# Redesigning an antibody Fv against PTS system transporter subunit IIB

The target is PTS system transporter subunit IIB: MNKKIVAVCESERSLNSLKMAANDLGFDLVYEIQENDNIKNELSIYDIEDASIVLFVTSDSIESIEKIDRFIDREFYEVDPKYIIEDAKSIVSEILIDLN

The starting Fv, numbered sequentially along each chain: VH: EVQLVQSGAEVKKPGESLKISCKGSGYNFTGSNIGWVRQMPGKGLEWMGIIYLGDSDARYSPSFQGQVTISADKSITTAYLQWSSLKASDTAMYYCARTRTRFGPPILALWGQGTLVTVSS VL: DIVMTQTPLSSPVTLGQPASISCRSSQSLVDIFGDSQLSWLQQRPGQPPRLLIYEASKRASGVPDRFSGSGAGTDFTLKISRVEAEDVGVYYCMQLLQEPYTFGGGTKVEIK

Folding the sequences together gives this model.
């Protein structure tokens, strides 16, 4: 059974890095992109309910995340997009170890 | 609310052991790391070291290597700083601080209230 | 070790006037992303330090916009556009490029 990561990304570039990591590590990735208070591919409550973790890929604090209430009771991690773009696989691997 | 609460002030004699604590609450404890900073009376700030909470790896400034032990107990969301044998020169305020994020440079974003340690004969 | 040098040691300022604090590093603080790993901390009398600025110019959450950071590489400046009574304290720069992480010696801001 694959672990499911829900990601809220601020850019396509960081999302693409996560997609590559999902393929390499074999985890399920469900995502949305938030740009300038606009939500692209907005996640439903059903998308979020089964998540093992929530990953906020943002250079700002989570206080700037639109409709944050969807995630507030979920265990989450924050990471600056530049570190995800540099090496998403390494970061997600460490987070997945915490889940075991 | 997100906070770091440190253990209370200590008055000790040279040669005694001591373990002070830093309890995090209101956040995902392993979503960041914990650094320790010393401030001697009337002096500036000194980075002592950090514990990476993912694998409990502690790293030290060379000035403090072998002088203290940094550790954590993730089950009670608490980090520790301890001495096996205190010296009078260990008299200082000790702060813990959590990093802004777990990944990247250990930017010290949230600070505990400090623990005053006084070591005198 | 990267040495951090702050000037001035003391900065007496009239309320409502600007203050400017300098920090210099013994080597470049630019990381592989081109960002300068320099933080500014404020320590009010009797209080723990508080993060003001990270990555040279990024304001931490809850920090008033009268605080701004600038500079890159080896030369950095913290500015307070209009000093308020609550801004009294000691300001420290801290480099986060490489271990051991090091602080500047501090700059005391006080009201004259």
């Amino acid at each position: 059974m694959n672990k499911k990561i829900v990601a809220v990304c601020e850019s396509e570039r960081s999302l693409n890095s996560l997609k590559m990591a999902a393929n390499d590590l074999g985890f399920d990735l469900v995502y949305e992109i938030q740009e300038n208070d606009n939500i692209k591919n907005e996640l439903s409550i059903y998308d979020i309910e089964d998540a093992s973790i929530v990953l906020f890929v943002t250079s700002d604090s989570i206080e700037s995340i639109e409709k944050i209430d969807r995630f507030i009771d979920r265990e989450f991690y924050e990471v600056d997009p530049k570190y995800i773009i540099e090496d998403a696989k390494s970061i997600v691997s460490e987070i997945l170890i915490d889940l075991n | 609310e997100v906070q770091l609460v440190q253990s209370g002030a200590e008055v000790k004699k040279p040669g005694e052991s001591l373990k002070i604590s830093c309890k995090g609450s209101g956040y995902n404890f392993t979503g960041s790391n914990i650094g320790w900073v010393r401030q001697m009376p009337g002096k500036g700030l000194e980075w002592m070291g950090i514990i990476y909470l993912g694998d409990s790896d502690a790293r030290y400034s060379p000035s403090f290597q072998g002088q203290v032990t940094i550790s954590a107990d993730k089950s009670i969301t608490t980090a520790y700083l301890q001495w096996s044998s205190l010296k009078a020169s260990d008299t200082a305020m000790y702060y813990c601080a959590r990093t802004r994020t777990r990944f990247g440079p250990p930017i010290l974003a949230l600070w505990g209230q400090g623990t005053l340690v006084t070591v005198s004969s | 070790d990267i040495v951090m040098t702050q000037t001035p040691l003391s900065s007496p300022v009239t309320l409502g006037q600007p203050a400017s604090i300098s920090c210099r590093s013994s080597q470049s603080l630019v990381d592989i992303f081109g960002d300068s790993q320099l933080s500014w901390l404020q320590q009010r009398p009797g209080q723990p330090p508080r993060l003001l600025i990270y990555e040279a110019s990024k304001r931490a959450s809850g920090v008033p916009d009268r605080f701004s950071g600038s500079g890159a590489g080896t030369d950095f400046t913290l500015k307070i556009s209009r000093v308020e009574a609550e801004d009294v304290g000691v300001y420290y720069c801290m480099q986060l490029l490489q271990e051991p992480y090091t602080f500047g010696g501090g700059t005391k801001v006080e009201i004259k």

Every structure and every verdict on binding here is computed rather than measured.

## 1. Light-chain S61K

The binder is altered by light-chain S61K, and its predicted grip on the target stays about the same. In CDR-L2, Ser61 hydrogen-bonds to target Glu63, whereas lysine rests against that glutamate and forms a salt bridge. Trading one polar interaction for another seems to gain little, and the starting design remains the running best.

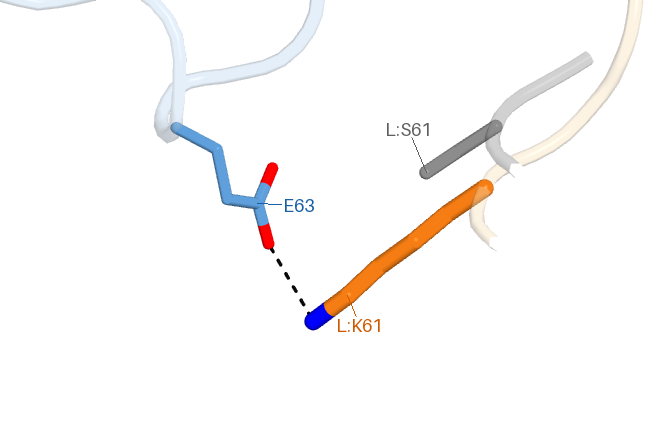
Light-chain S61K beside target Glu63, with the old side chain gray, the new one orange and target residues blue. Dashes in these pictures mark polar contacts in a single prediction; the text counts only contacts that most of the models share.

## 2. Light-chain F33M + S61T

The light-chain F33M + S61T variant's affinity is estimated to be far lower than that of the running best. Phe33 in CDR-L1 lies against target Lys82, Tyr83 and Glu86, while Ser61 bonds to target Glu63. The variant cannot be placed reliably, so its contacts are unknown. Losing the aromatic ring is a plausible cause, but the threonine may contribute.

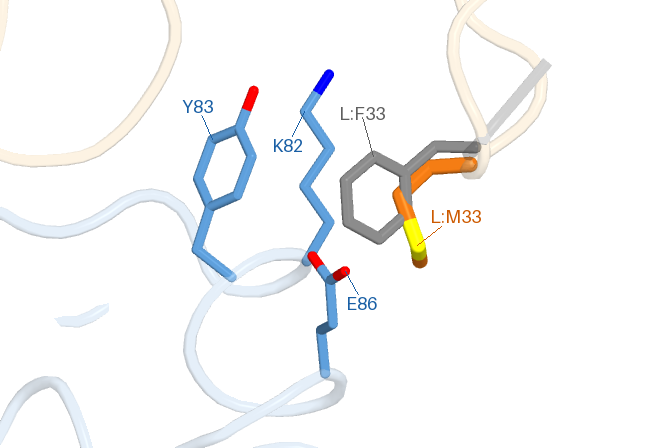
Light-chain F33M with target Lys82, Tyr83 and Glu86.

## 3. Heavy-chain R100H + F103R

Heavy-chain R100H + F103R: a far worse binder, by prediction. In CDR-H3, Arg100 only grazes target Ser59 and Asp80, but Phe103 nestles against target Val79, Ile91, Glu94 and Ile95. That largely hydrophobic patch probably suits a charged arginine poorly, although no dependable pose emerges and the two changes cannot be separated.

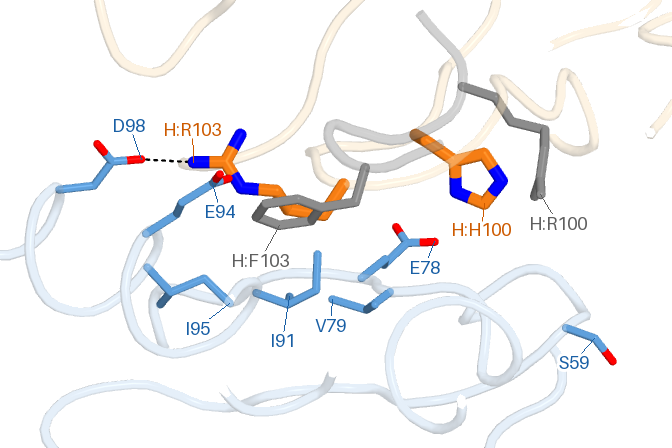
Heavy-chain R100H + F103R with target residues including Ser59, Val79, Ile91 and Ile95.

## 4. Heavy-chain T101H

From what the model says, heavy-chain T101H likely diminishes binding. Threonine and histidine both lean on target Glu78 from CDR-H3, and neighboring heavy-chain Arg100 even gains a hydrogen bond to the backbone of target Ser59. The contacts do not explain the loss, and the change is dropped.

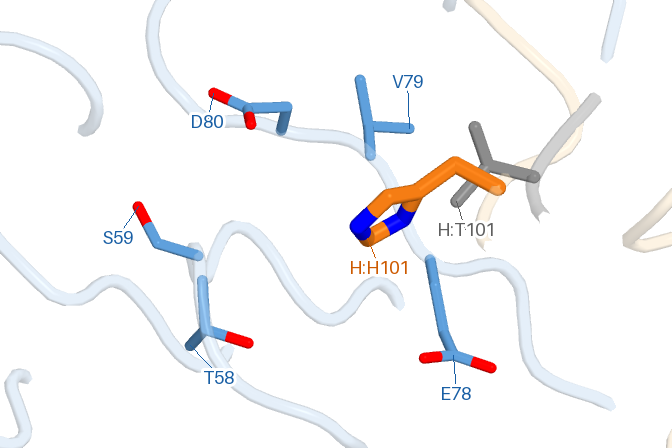
Heavy-chain T101H with target Thr58, Ser59, Glu78, Val79 and Asp80.

## 5. Heavy-chain Y52E

Engineered into the running best, heavy-chain Y52E is predicted to tighten binding. Neither residue at this CDR-H2 position makes steady contact with the target, but the pose shifts. Heavy-chain Tyr27 now meets target Phe76, and heavy-chain Asn28 trades its hydrogen bond to that residue's backbone for a backbone bond with target Ile72 and contact with Arg74. Heavy-chain Thr101 leaves target Glu78, and light-chain Ser61 loses its bond to target Glu63. The benefit appears indirect, and Y52E is carried forward.

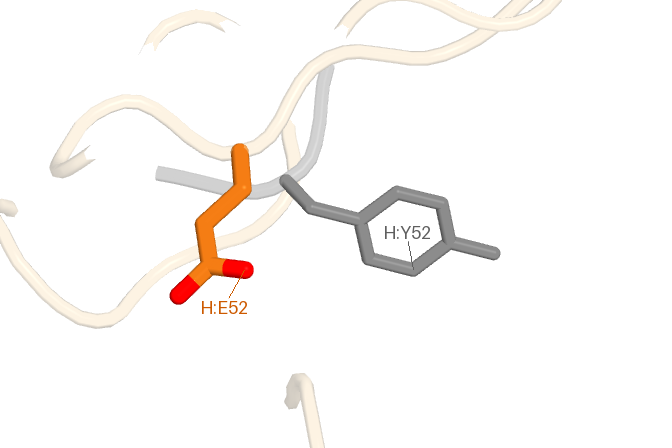
Heavy-chain Y52E, with the old binder laid onto the new pose and no target residue close enough to draw.

## 6. Light-chain S61K

Introduced into this updated binder, light-chain S61K impairs predicted binding. Ser61 now touches target Ser64 and hydrogen-bonds through its backbone to target Asp60. Lysine contacts target Glu63 instead, and the pose moves again: heavy-chain Thr101 returns to target Glu78, while heavy-chain Asn28 loses target Ile72 and Arg74. The change may partly undo the previous rearrangement, and it is not kept.

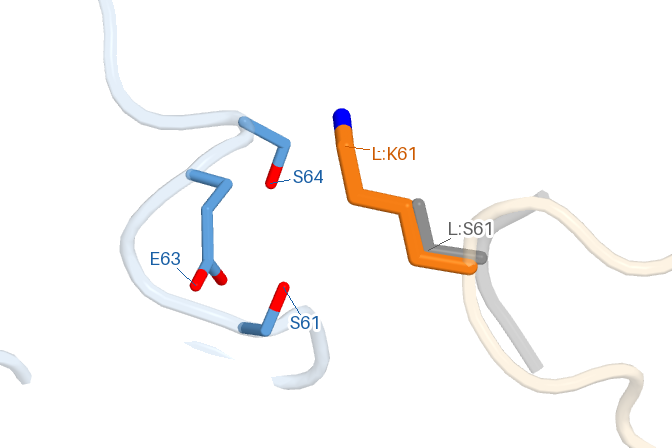
Light-chain S61K with target Ser61, Glu63 and Ser64, the old binder laid onto the new pose.

## 7. Heavy-chain R100S

The binder is altered by heavy-chain R100S, and its modelled grip loosens greatly. In the running best, Arg100 hydrogen-bonds to the backbone of target Thr58 and Ser59, lies along Glu78 and forms a salt bridge with Asp80. Serine merely brushes target Glu78, apparently lacking the reach and charge for this acidic site. Arg100 stays.

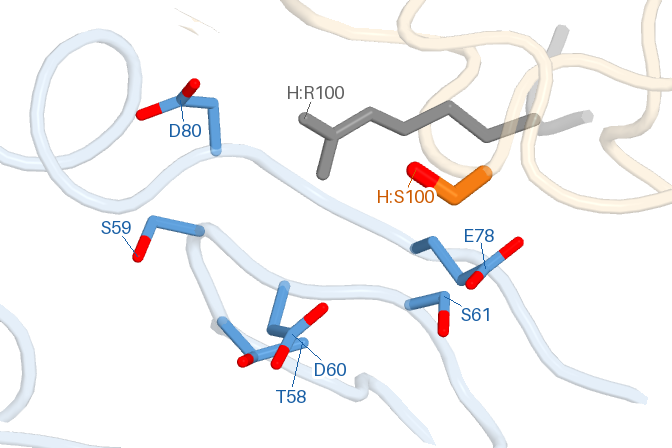
Heavy-chain R100S with target residues including Thr58, Ser59, Glu78 and Asp80.

## 8. Heavy-chain R100L

The heavy-chain R100L variant's estimated affinity is far below that of the running best. Leucine is larger than serine, yet it too hardly reaches target Glu78, and it replaces neither the hydrogen bonds nor the salt bridge. Both substitutions suggest that this position needs arginine's long, charged, hydrogen-donating side chain.

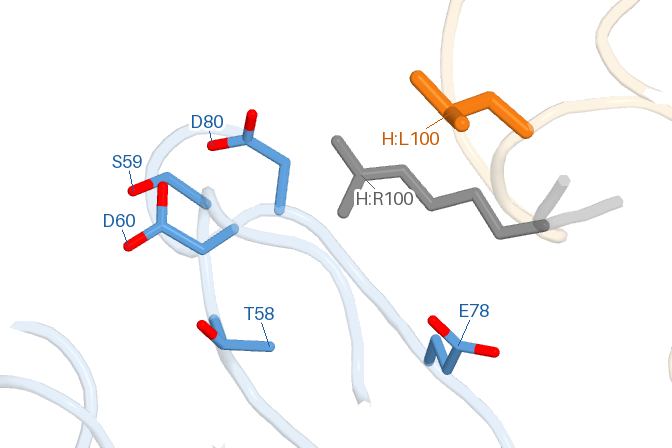
Heavy-chain R100L with target Thr58, Ser59, Asp60, Glu78 and Asp80.

## 9. Heavy-chain P105K + light-chain F33D

Heavy-chain P105K + light-chain F33D: a much weaker predicted binder. Pro105 in CDR-H3 sits against target Asp80 and Tyr83; lysine keeps the tyrosine contact but brings positive charge near target Lys82. Replacing light-chain Phe33, aspartate still touches target Lys82 and bonds to it through its own backbone, but loses target Tyr83 and sits near the negative Glu86. Repulsion at either site could contribute, and both changes are discarded.

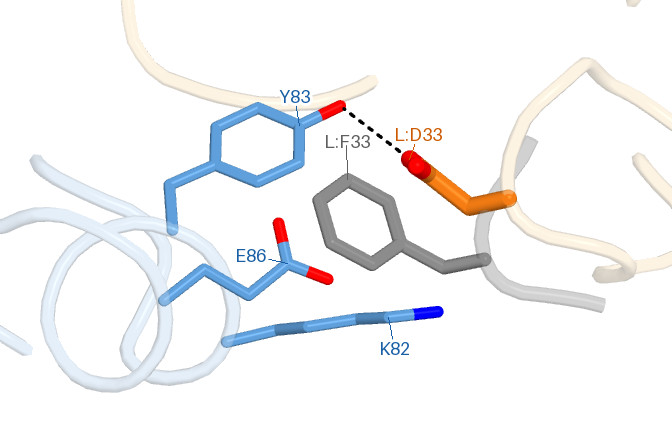
Light-chain F33D with target Lys82, Tyr83 and Glu86.

## 10. Heavy-chain G104M

According to the model, heavy-chain G104M likely weakens binding. Gly104 in CDR-H3 only skims target Asp80 and Tyr83, whereas methionine covers target Glu78, Val79 and Asp80. However, heavy-chain Arg100 loses its bond to target Thr58 and its salt bridge with Asp80. The added bulk seems to displace more valuable interactions, so glycine stays.

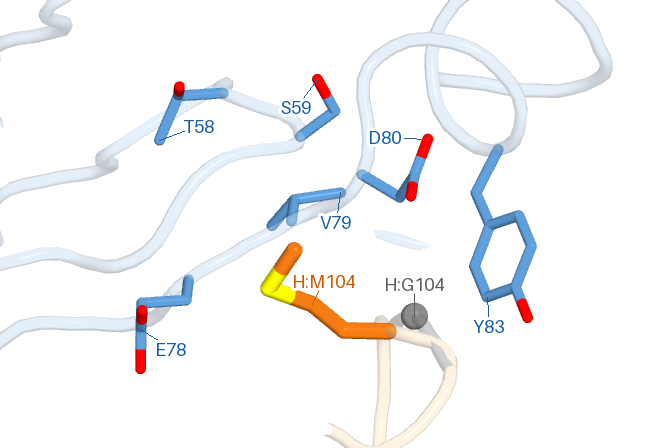
Heavy-chain G104M with target residues including Glu78, Val79, Asp80 and Tyr83.

## 11. Heavy-chain T101Y

Built into the running best, heavy-chain T101Y is expected to tighten binding. Thr101 has no lasting contact at this stage, while tyrosine spreads over target Glu78, Val79 and Asp80 and hydrogen-bonds to the backbone of target Ser59. The pose shifts, giving heavy-chain Arg100 a salt bridge with target Glu78 and a bond to the Asp60 backbone, although heavy-chain Asn28 releases target Ile72 and Arg74. The ring probably helps by covering the target strand while leaving the arginine engaged. T101Y joins Y52E in the running best.

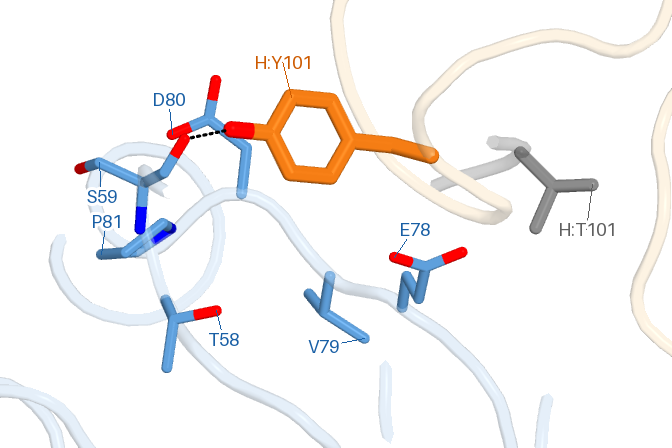
Heavy-chain T101Y with target residues including Ser59, Glu78, Val79 and Asp80, the old binder laid onto the new pose.

## 12. Heavy-chain G31L + Y101V

When introduced into this binder, heavy-chain G31L + Y101V impairs computed binding. In CDR-H1, Leu31 presses on target Glu75, Phe76 and Tyr77, a stretch that glycine scarcely reaches. Val101, however, keeps none of the tyrosine's contacts, and heavy-chain Arg100 loses its salt bridge with target Glu78. The losses in CDR-H3 may outweigh the new packing, and neither change is kept.

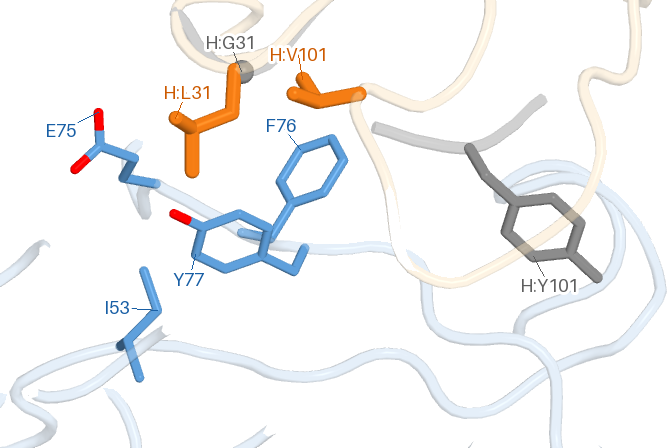
Heavy-chain G31L + Y101V with target Ile53, Glu75, Phe76 and Tyr77, the old binder laid onto the new pose.

## 13. Heavy-chain F103G + light-chain Y54F

The binder receives heavy-chain F103G + light-chain Y54F, and its predicted grip loosens sharply. Phe103 contacts target Tyr77, Val79, Ile91, Glu94 and Ile95 and pairs backbone to backbone with Asp80. Glycine gives all this up for a faint touch on target Tyr83. At light-chain framework position 54, either ring just grazes target Ser59. The vacated hydrophobic patch is thus the likelier cause, though it is not tested alone. The running best stands.

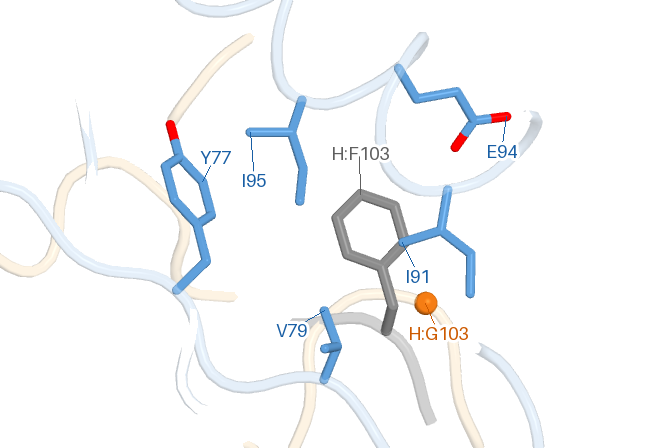
Heavy-chain F103G with target Tyr77, Val79, Ile91, Glu94 and Ile95.

## 14. Heavy-chain Y101L + light-chain S61N

With heavy-chain Y101L + light-chain S61N, affinity is estimated to be far lower than that of the running best. Leu101 finds no steady contact, abandoning target Ser59 and the Glu78 to Asp80 stretch. Light-chain Asn61 touches target Ser64 and bonds through its backbone to Asp60, where serine is hardly engaged. Losing the tyrosine probably dominates, but the pairing leaves that unproven.

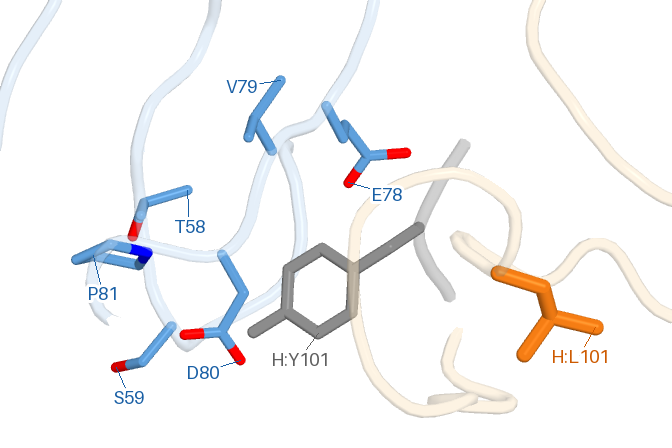
Heavy-chain Y101L with target residues including Ser59, Glu78, Val79 and Asp80.

## 15. Light-chain S61K

Light-chain S61K: essentially no change in predicted binding. In the current pose, the serine only brushes target Ser61, and lysine adds an equally faint contact with target Glu63. No salt bridge forms, which may be why the extra charge achieves so little. The running best is unchanged.

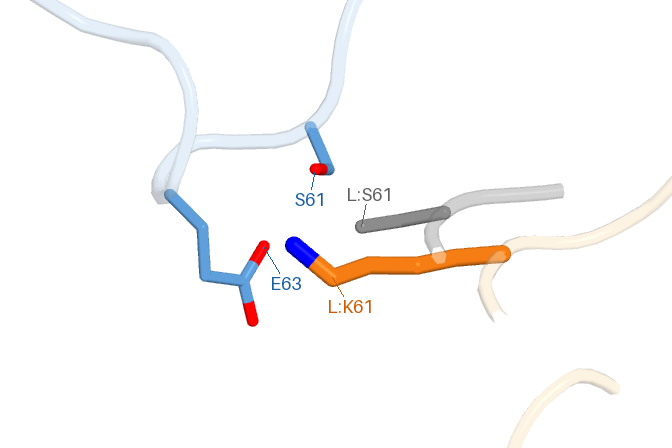
Light-chain S61K with target Ser61 and Glu63.

## 16. Heavy-chain T30S + light-chain S61K

From what the model says, heavy-chain T30S + light-chain S61K likely enhances binding. In CDR-H1, Thr30's hydrogen bond to target Glu75 fades to a slight touch with serine, while light-chain Lys61 now settles against target Glu63. Heavy-chain Tyr27 gains target Ile68, and heavy-chain Asn28 bonds to the backbone of target Asp73 and contacts Arg74. Heavy-chain Tyr101 loses its bond to target Ser59.

The smaller serine may let CDR-H1 fit more closely. Since S61K alone is neutral in this background, T30S appears to matter, either by itself or together with the lysine. Both are carried forward.

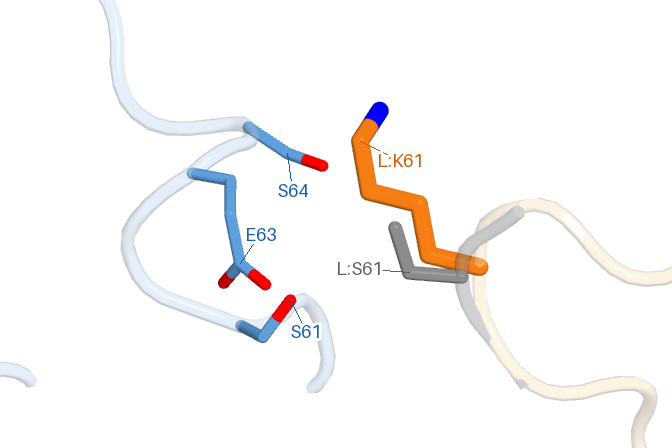
Light-chain S61K with target Ser61, Glu63 and Ser64.

## 17. Heavy-chain R100S + R102K

Engineered into the running best, heavy-chain R100S + R102K loosens modelled binding. Ser100 forfeits arginine's hydrogen bonds to the backbone of target Thr58, Ser59 and Asp60, and its salt bridge with Glu78. Lys102, also in CDR-H3, keeps Arg102's contact with target Tyr77 and backbone pairing with Glu78, but not its salt bridges with target Glu94 and Asp98. Either loss could matter, and both arginines stay.

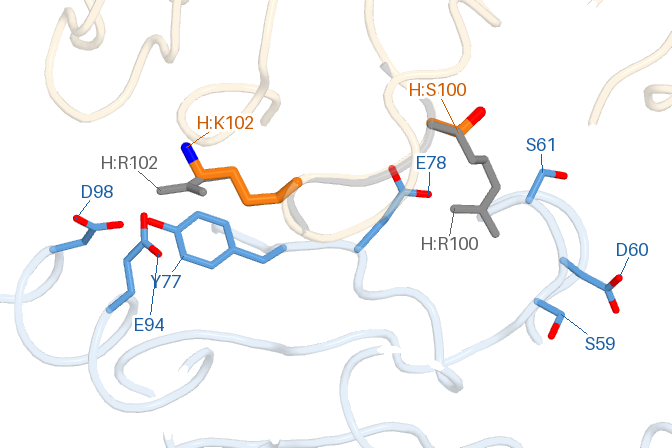
Heavy-chain R100S + R102K with target residues including Ser59, Asp60, Glu78, Glu94 and Asp98.

## 18. Heavy-chain Y101H

Introduced into this binder, heavy-chain Y101H is predicted to impair binding severely. Tyrosine covers target Glu78, Val79 and Asp80, whereas histidine holds no steady contact. Farther away, heavy-chain Phe29 loses target Phe76. The smaller, more polar ring apparently cannot cover the strand as tyrosine does, and Tyr101 is retained.

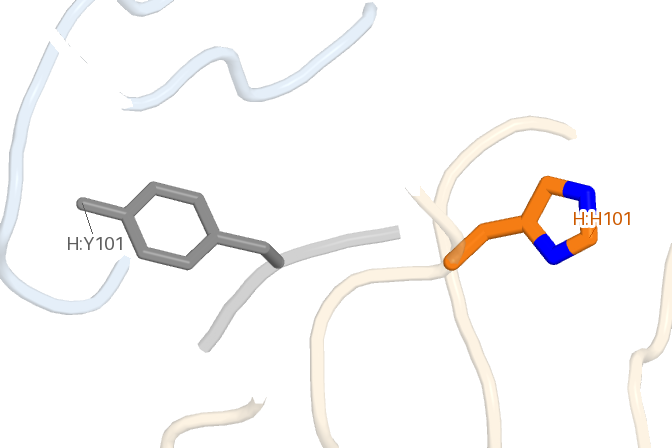
Heavy-chain Y101H, with the old binder laid onto the new pose and no target residue close enough to draw.

## The final design

The overall best is variant 16, carrying heavy-chain T30S + Y52E + T101Y and light-chain S61K. It is predicted to bind far better than the starting design, with a confidently modelled interface.

Its sequence: VH: EVQLVQSGAEVKKPGESLKISCKGSGYNFSGSNIGWVRQMPGKGLEWMGIIELGDSDARYSPSFQGQVTISADKSITTAYLQWSSLKASDTAMYYCARTRYRFGPPILALWGQGTLVTVSS VL: DIVMTQTPLSSPVTLGQPASISCRSSQSLVDIFGDSQLSWLQQRPGQPPRLLIYEASKRAKGVPDRFSGSGAGTDFTLKISRVEAEDVGVYYCMQLLQEPYTFGGGTKVEIK

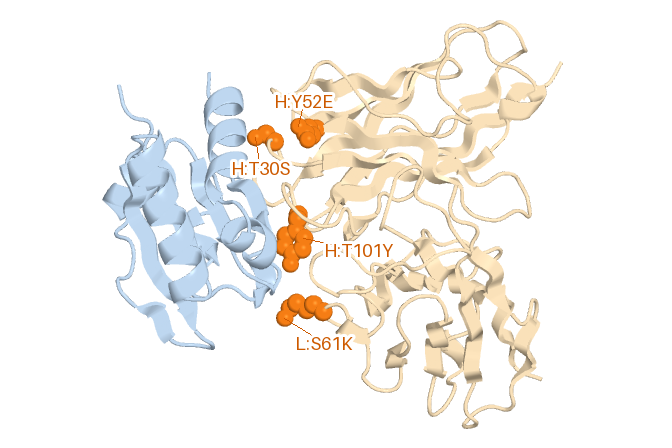
The whole final complex, with the target pale blue, the binder pale orange and side chains that differ from the start as orange spheres.

## What this target wants from a binder

The predictions favor a CDR-H3 that runs along the target strand from Tyr77 to Asp80. On the heavy chain, they favor arginine at 100 for the target's backbone oxygens and acidic side chains, tyrosine at 101 to cover the strand, and glycine at 104 to leave room. Contacts and paired changes also support heavy-chain Arg102 facing target Glu94 and Asp98, heavy-chain Phe103 on the hydrophobic patch, and heavy-chain Pro105 and light-chain Phe33 against target Tyr83.

At the edges, the predictions favor heavy-chain Glu52, and heavy-chain Ser30 together with light-chain Lys61, probably through their effect on how the Fv sits. The lysine's value depends on its background.

They disfavor variants that shorten the CDR-H3 arginines, remove or shrink the central aromatic rings, add bulk at heavy-chain 104, or bring new like charges beside target Lys82 and Glu86.